# Mutating a minibinder against a DUF2199 domain-containing protein

The target is a DUF2199 domain-containing protein from Bacteroidota.

Target sequence: MAIFDFFRNRRKGAPSKCAKCGEFHDKLPAIGFTTPFYYEVLNETDKARMATLSEDFCVIEHEEQTDRFIRATLTLQVNDACEDLDYGIWVSLSEKSYDEYAAEFKNNTAGKTYFGRISNDIPEYATSTLELHVQVITKSGGLRPELVPYESDHPFILDWQNGITIAEAEKRINRCKDQSG

Starting binder: MTKEEKLLRSRLRHLAAVIEHAMRQGKRSVTAIASAWDYEAEDDGPDNNSFTVTVEWDDAEVEEVAELRRELR

Here is the predicted structure of the unmutated complex.
Amino acid sequence: MAIFDFFRNRRKGAPSKCAKCGEFHDKLPAIGFTTPFYYEVLNETDKARMATLSEDFCVIEHEEQTDRFIRATLTLQVNDACEDLDYGIWVSLSEKSYDEYAAEFKNNTAGKTYFGRISNDIPEYATSTLELHVQVITKSGGLRPELVPYESDHPFILDWQNGITIAEAEKRINRCKDQSG
Amino acid sequence: MTKEEKLLRSRLRHLAAVIEHAMRQGKRSVTAIASAWDYEAEDDGPDNNSFTVTVEWDDAEVEEVAELRRELR
Repeated sequence: MAIFDFFRNRRKGAPSKCAKCGEFHDKLPAIGFTTPFYYEVLNETDKARMATLSEDFCVIEHEEQTDRFIRATLTLQVNDACEDLDYGIWVSLSEKSYDEYAAEFKNNTAGKTYFGRISNDIPEYATSTLELHVQVITKSGGLRPELVPYESDHPFILDWQNGITIAEAEKRINRCKDQSG
Repeated sequence: MTKEEKLLRSRLRHLAAVIEHAMRQGKRSVTAIASAWDYEAEDDGPDNNSFTVTVEWDDAEVEEVAELRRELR
């Protein structure tokens, strides 16, 4: 399984009671990939020679082509719980979209849309999630963009459309905790 | 190198990486999308330049894929 970390998204506004249950409670931990798959699989010599990686950006310079990735979020609805399951997922962008996003990152206006390709392989799916097409929708204030998948028969996209159960969400979270420990 | 050759090389590089990674995890197959990244495209949207492949292997083929990845770096 790829390297995961866990984080909570920062949210605007004061803490409030949950609209679904009426109680104060924490959100589900998010599942985050720390690198794009294509960075992860480089050996250490090639990472040093060809790539740069930060928390929100990754560039891999091949001789004939440069691959450009940003970190974004994707939210799965959890149908029988108060909270949804957030993923931190890397996506590839065209040079033009990457340059525009990077130049405006700290000052981004919400609602700009780019095209991206998912650059992480989510292990719960037998068919790889790599290269699935997504809209990349920016948020303000240096927040990571939200991903909105294009229509597809892929099980991950069906889960995005339909939601998952809290039992499935917890299973995925527990798998990541076991692998990172 | 022509644009078409660059795109084919990119597609093969990405696919070889997916296959080798699955091999190192002890898997015997992978189903993945083979896609070429066109870093110069002015159209920013879905394209027809990808397809789904299923690849199966045995242990003897692992070194062949690793060599292909090295050649495509």

Every structure and effect described here is predicted by computation, not measured.

## Design 1: Y39R/P46A

Swapping in Y39R/P46A is predicted to weaken binding, so the starting binder remains the baseline. Binder loop residue 39 trades tyrosine's contact with target Gln65 for salt bridges to Asp67 and Glu131. Nearby, Pro46 rests against target Phe115, His133 and Tyr150, whereas the smaller alanine makes no lasting contact. Binder Asp47 also loses its salt bridge to target Arg117. The new charge pairs apparently cannot offset these losses.

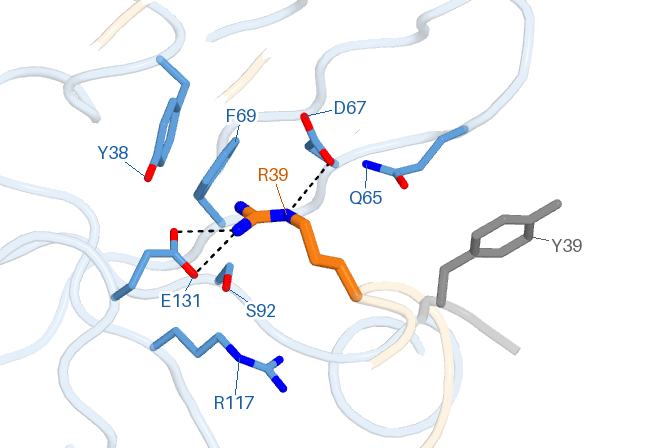
Y39R near target Gln65, Asp67 and Glu131, with the old binder superposed on the new pose (old side chain gray, new orange, target blue). Only one of the repeated predictions is pictured each time, with dashes for its possible hydrogen bonds; the description keeps to bonds found in a majority of the models.

## Design 2: V18A/A32I

The predicted verdict on V18A/A32I is poorer binding, and the baseline stands. Val18, in the binder's first helix, lies against target Phe37; alanine only grazes it. On the binder's strand, Ile32 merely brushes target Leu130, much as alanine brushed Ser128. The pose shifts, plausibly because hydrophobic contact is lost without replacement.

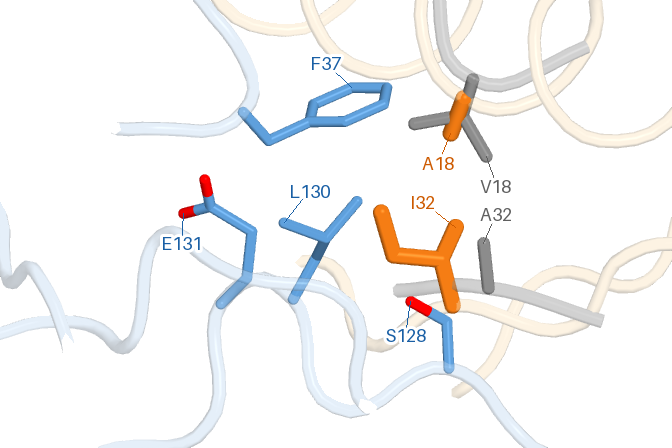
V18A/A32I with target Phe37, Ser128 and Leu130.

## Design 3: S35T/D44Y

The bottom line on S35T/D44Y is weaker predicted binding, so neither mutation is kept. In the binder's loop, Thr35 still touches target Glu131 but lacks serine's hydrogen bond to it. Tyr44 keeps aspartate's contact with target Phe115 and reaches Ser94, but gives up the hydrogen bond to Ser97. Either lost bond, or the added bulk, could be responsible.

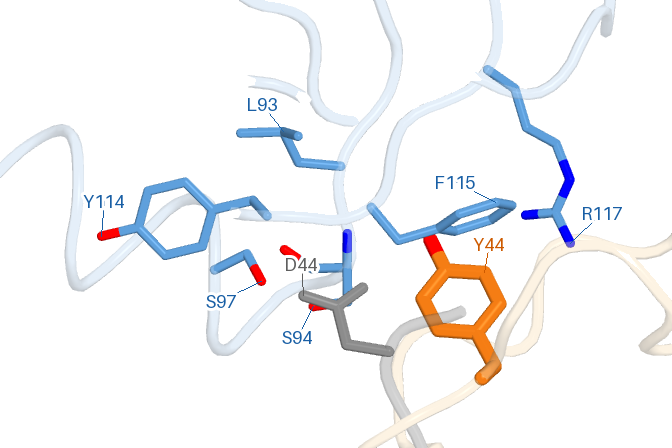
D44Y beside target Ser94, Ser97 and Phe115.

## Design 4: H14K/V30R

With H14K/V30R on the binder, predicted binding rises, and this design becomes the baseline. Lys14, in the first helix, preserves histidine's contact with target Tyr38 and adds a salt bridge to Glu131. On the strand, Val30 has no steady partner, but Arg30 pairs with target Asp121, hydrogen-bonds to the Ala126 backbone and leans on Ser128. Both long, positive side chains reach acidic partners, which likely explains their joint benefit.

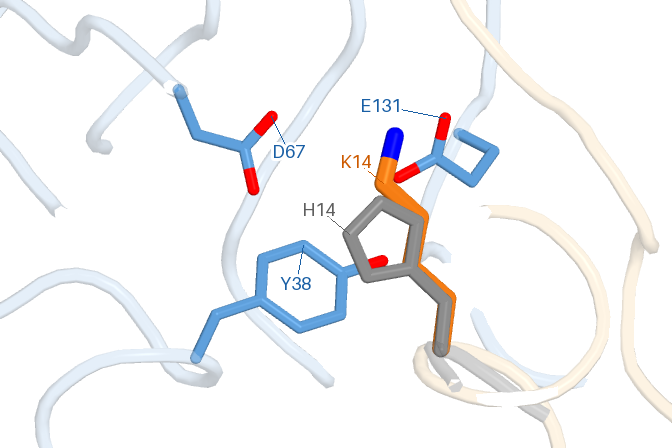
H14K with target Tyr38, Asp67 and Glu131.

## Design 5: S35A/E61D

For the binder carrying S35A/E61D, predicted association is favored over the baseline, and both mutations carry forward. Ala35 stays against target Glu131 while giving up serine's hydrogen bonds to Glu131 and Arg117, so those bonds appear dispensable. Position 61, in the second helix, has no steady target contact with either side chain. Binder His21 gains contact with target Val41, but the contacts do not clearly explain the improvement.

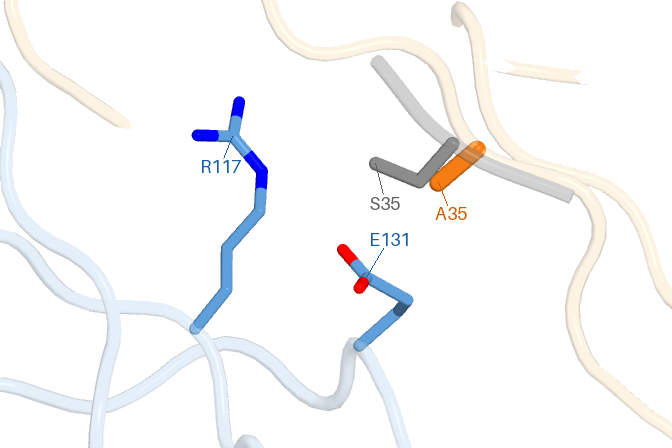
S35A beside target Arg117 and Glu131.

## Design 6: A60G/E71A

Introducing A60G/E71A is expected to leave a much weaker binder, and the baseline is retained. Both positions lie in the binder's second helix without steady target contacts, yet the variant cannot be placed reliably on the target. Glycine tends to destabilize helices, so the cause may lie in the binder's own fold.

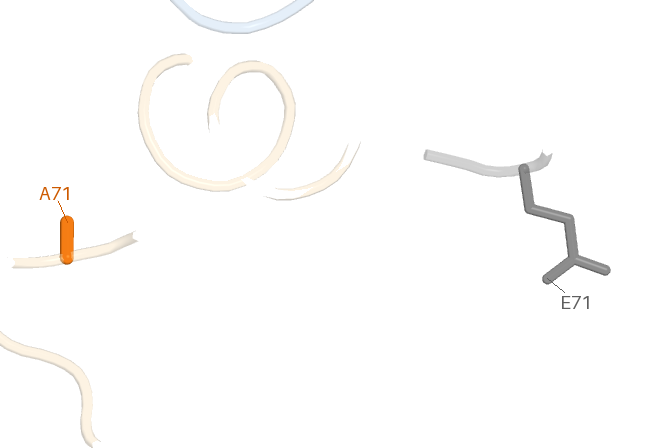
E71A, with the variant superposed on the earlier pose and no target residue near enough to show.

## Design 7: I19V/A60G

I19V/A60G is computed to be strongly destabilizing for binding and is set aside. Binder Ile19, in the first helix, has no steady target contact either, and again no trustworthy pose emerges. The mutation shared with the previous design, A60G, is the natural suspect.

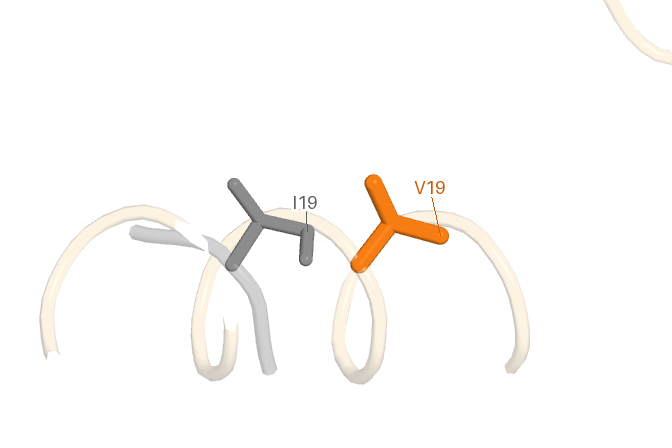
I19V, with no target residue close enough to draw.

## Design 8: P46L/R73G

P46L/R73G comes out with poorer predicted binding, leaving the baseline in place. Binder Leu46 retains proline's contacts with target Phe115, His133 and Tyr150. At the binder's C-terminus, Arg73 forms a salt bridge with target Asp46 and a backbone hydrogen bond to His62, despite sitting near the like-charged Arg49. Glycine only skims target Arg49 and Met50. Losing this anchor is a plausible cause, though leucine may also loosen the loop.

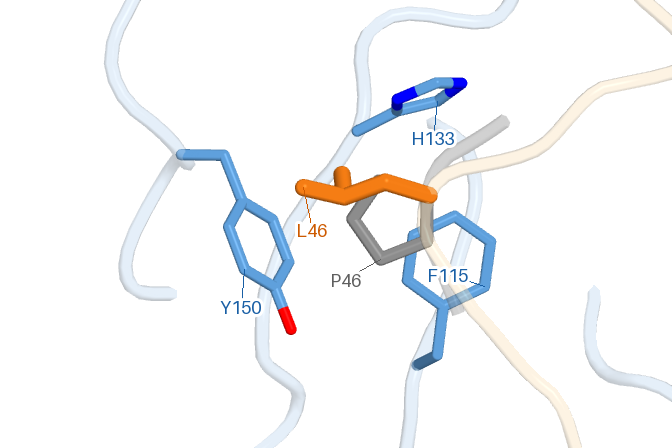
P46L against target Phe115, His133 and Tyr150.

## Design 9: I19V/E71A

With I19V/E71A, predicted binding is about level with the baseline, which stays unchanged. Neither binder position engages the target steadily before or after. Since these mutations are tolerated together, A60G very likely causes the large losses in designs 6 and 7. A residue can evidently matter without touching the target.

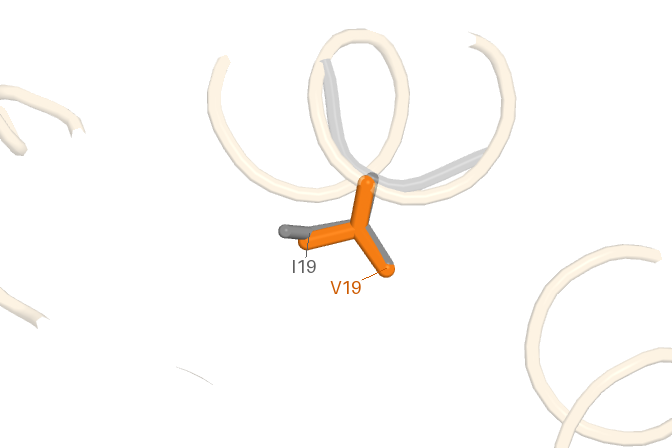
I19V, too far from the target for any of its residues to appear.

## Design 10: V18W/R73F

For the binder carrying V18W/R73F, predicted association is strongly disfavored, and both mutations are dropped. Trp18 meets the same target residues as valine, Phe37 and Leu130, so its bulk finds no new partner. Phe73 loses arginine's hold on target Asp46, and binder Arg69 lets go of target Val41. This again suggests a role for Arg73, although crowding by tryptophan may contribute.

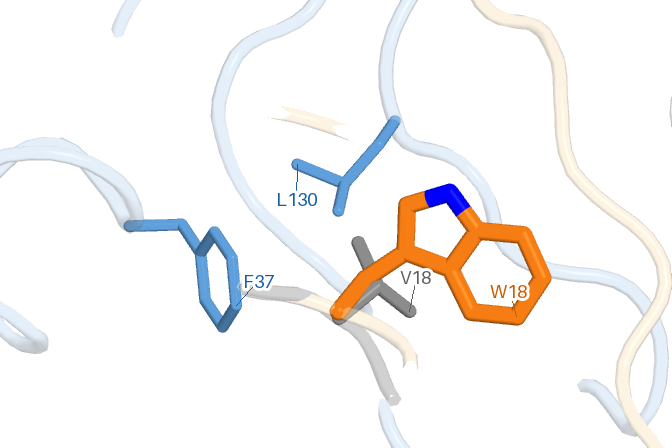
V18W beside target Phe37 and Leu130.

## Design 11: I33F/A36L/Y39F/D44T

Swapping in I33F/A36L/Y39F/D44T is predicted to weaken binding greatly, so the baseline holds. On the binder's strand, Phe33 keeps isoleucine's contact with target Leu132 but not with Glu131. In the loop, Leu36 loses alanine's faint contact with target Arg117, Phe39 leaves Gln65, and Thr44 lacks aspartate's hydrogen bonds to Ser94 and Ser97. Binder Trp37 also releases target Leu93 and Arg117. The loop seems to disengage broadly, and no single mutation can be blamed.

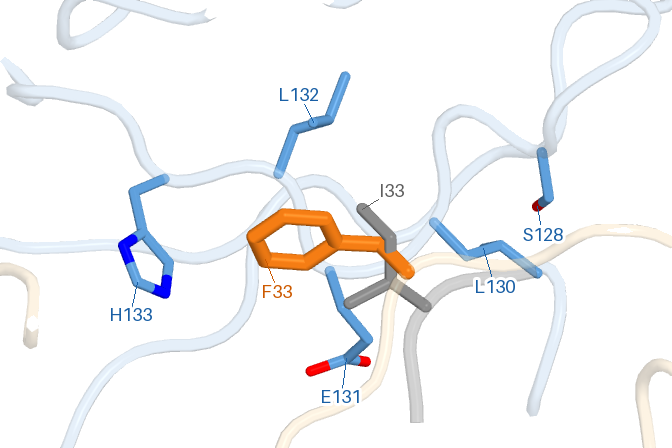
I33F near target Glu131 and Leu132.

## Design 12: R9L/K14V

The computed verdict on R9L/K14V is a large loss of binding, and neither mutation is adopted. In the binder's first helix, Leu9 abandons arginine's salt bridge to target Glu64. Val14 touches target Phe37 and Tyr38 but cannot replace lysine's salt bridge to Glu131. The pose shifts, suggesting that these charges help position the helix on an acidic surface.

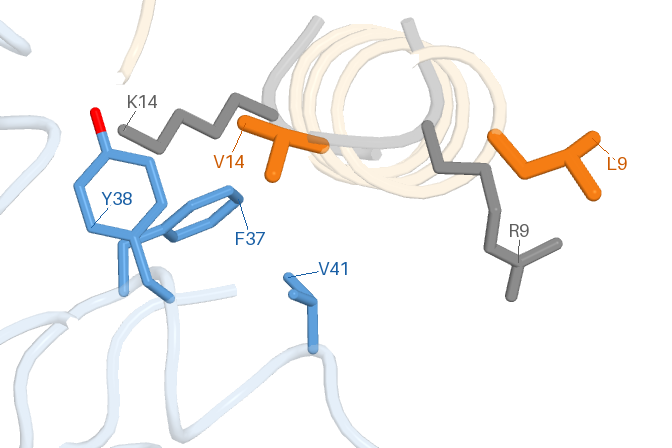
R9L/K14V with target Phe37, Tyr38 and Val41, the old binder superposed on the new pose.

## Design 13: A17M/I19V/N48D/E64L

The upshot of A17M/I19V/N48D/E64L is improved predicted binding, making this the new baseline. In the first helix, Ala17 hardly reaches target Phe37 and Val41, whereas the longer, hydrophobic methionine settles against Tyr38 and Val41. Binder positions 19, 48 and 64 have no steady target contact before or after. Binder Arg13 gains a salt bridge to target Asp67, while Arg9 loses its bridge to target Glu64. Met17 is the visible addition, but the credit belongs to the set.

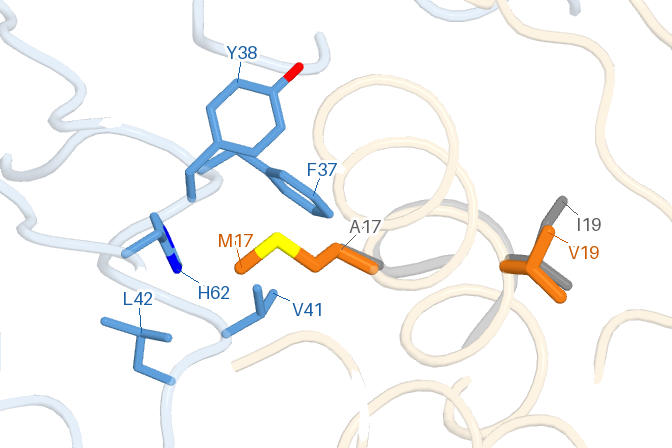
A17M/I19V with target Phe37, Tyr38 and Val41.

## Design 14: M17A/Y39D

With M17A/Y39D on the binder, predicted binding is roughly flat, and the baseline keeps Met17 and Tyr39. Ala17 gives up methionine's snug contact with target Tyr38 and Val41. Tyr39 touches target Gln65 and Asp67 and hydrogen-bonds to Ser92 and the Glu95 backbone; aspartate instead hydrogen-bonds to Gln65 and sits near the like-charged Glu95. New hydrogen bonds from the binder's Ala36 backbone to target Arg117, and from Trp37 to Ser92, may compensate. Neither Met17 nor Tyr39 looks indispensable.

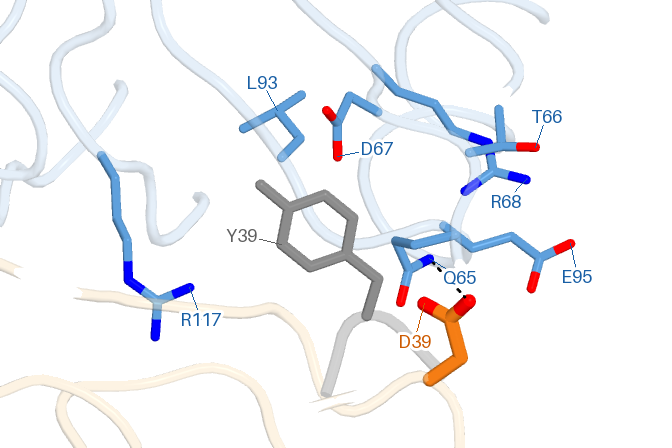
Y39D near target Gln65, Asp67 and Glu95.

## Design 15: A32E/E42Q

For the binder carrying A32E/E42Q, predicted association falls far below the baseline, and the pair is rejected. On the binder's strand, Ala32 lightly touches target Ser128, while Glu42 in the loop forms a salt bridge with target Lys96. The variant has no dependable pose, so explanations are tentative. Glutamine removes the charge that pairs with Lys96, and Glu32 might be repelled by target Glu131.

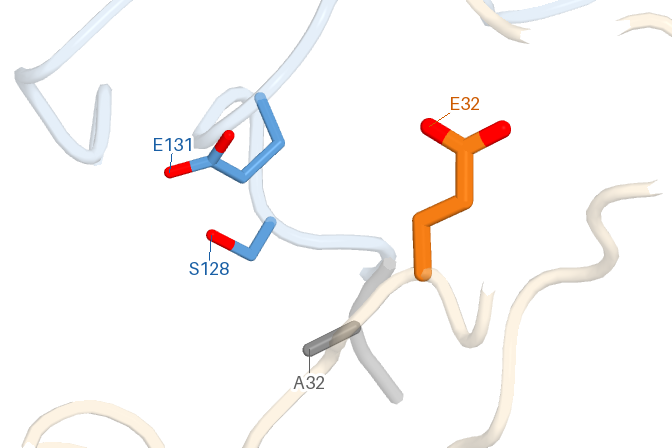
A32E near target Ser128 and Glu131, with the variant superposed on the earlier pose.

## The best design

Design 13 is the best overall, carrying H14K/A17M/I19V/V30R/S35A/N48D/E61D/E64L. Its interface is modelled with confidence, and its predicted binding is far better than that of the starting binder.

Final binder: MTKEEKLLRSRLRKLAMVVEHAMRQGKRSRTAIAAAWDYEAEDDGPDDNSFTVTVEWDDADVELVAELRRELR

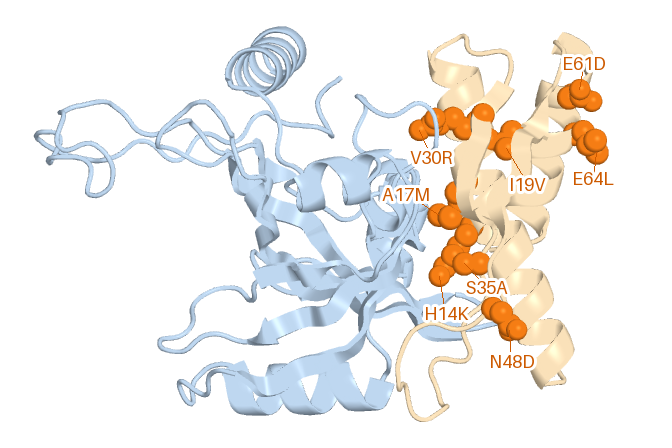
The final complex, with the target pale blue, the binder pale orange and side chains that differ from the start as orange spheres.

## What this target wants

The predictions favor long, positive side chains facing the target's acidic residues. Binder Arg9 pairs with target Glu63, Arg13 with Glu64 and Asp67, Lys14 with Glu131, Arg30 with Asp121, and Arg73 with Asp46. Conversely, binder Glu42 and Asp47 supply negative charge to target Lys96 and Arg117.

Close-fitting side chains carry much of the rest. Binder Val18, His21 and the apparently optional Met17 cover target Phe37, Tyr38 and Val41. On the strand, Thr31 bonds backbone to backbone with target Ser128, and Ile33 meets Glu131 and Leu132. In the loop, a small residue suits position 35, aromatic Trp37 spans target Ser92 to Ser94, Phe115 and Arg117, and Pro46 sits against Phe115, His133 and Tyr150.

Because the mutations come in groups, most individual assignments remain inferences. With that caution, the predictions argue against stripping the paired charges, markedly resizing Val18, enlarging Ala32, rebuilding much of the loop at once, or placing glycine at position 60 in the second helix.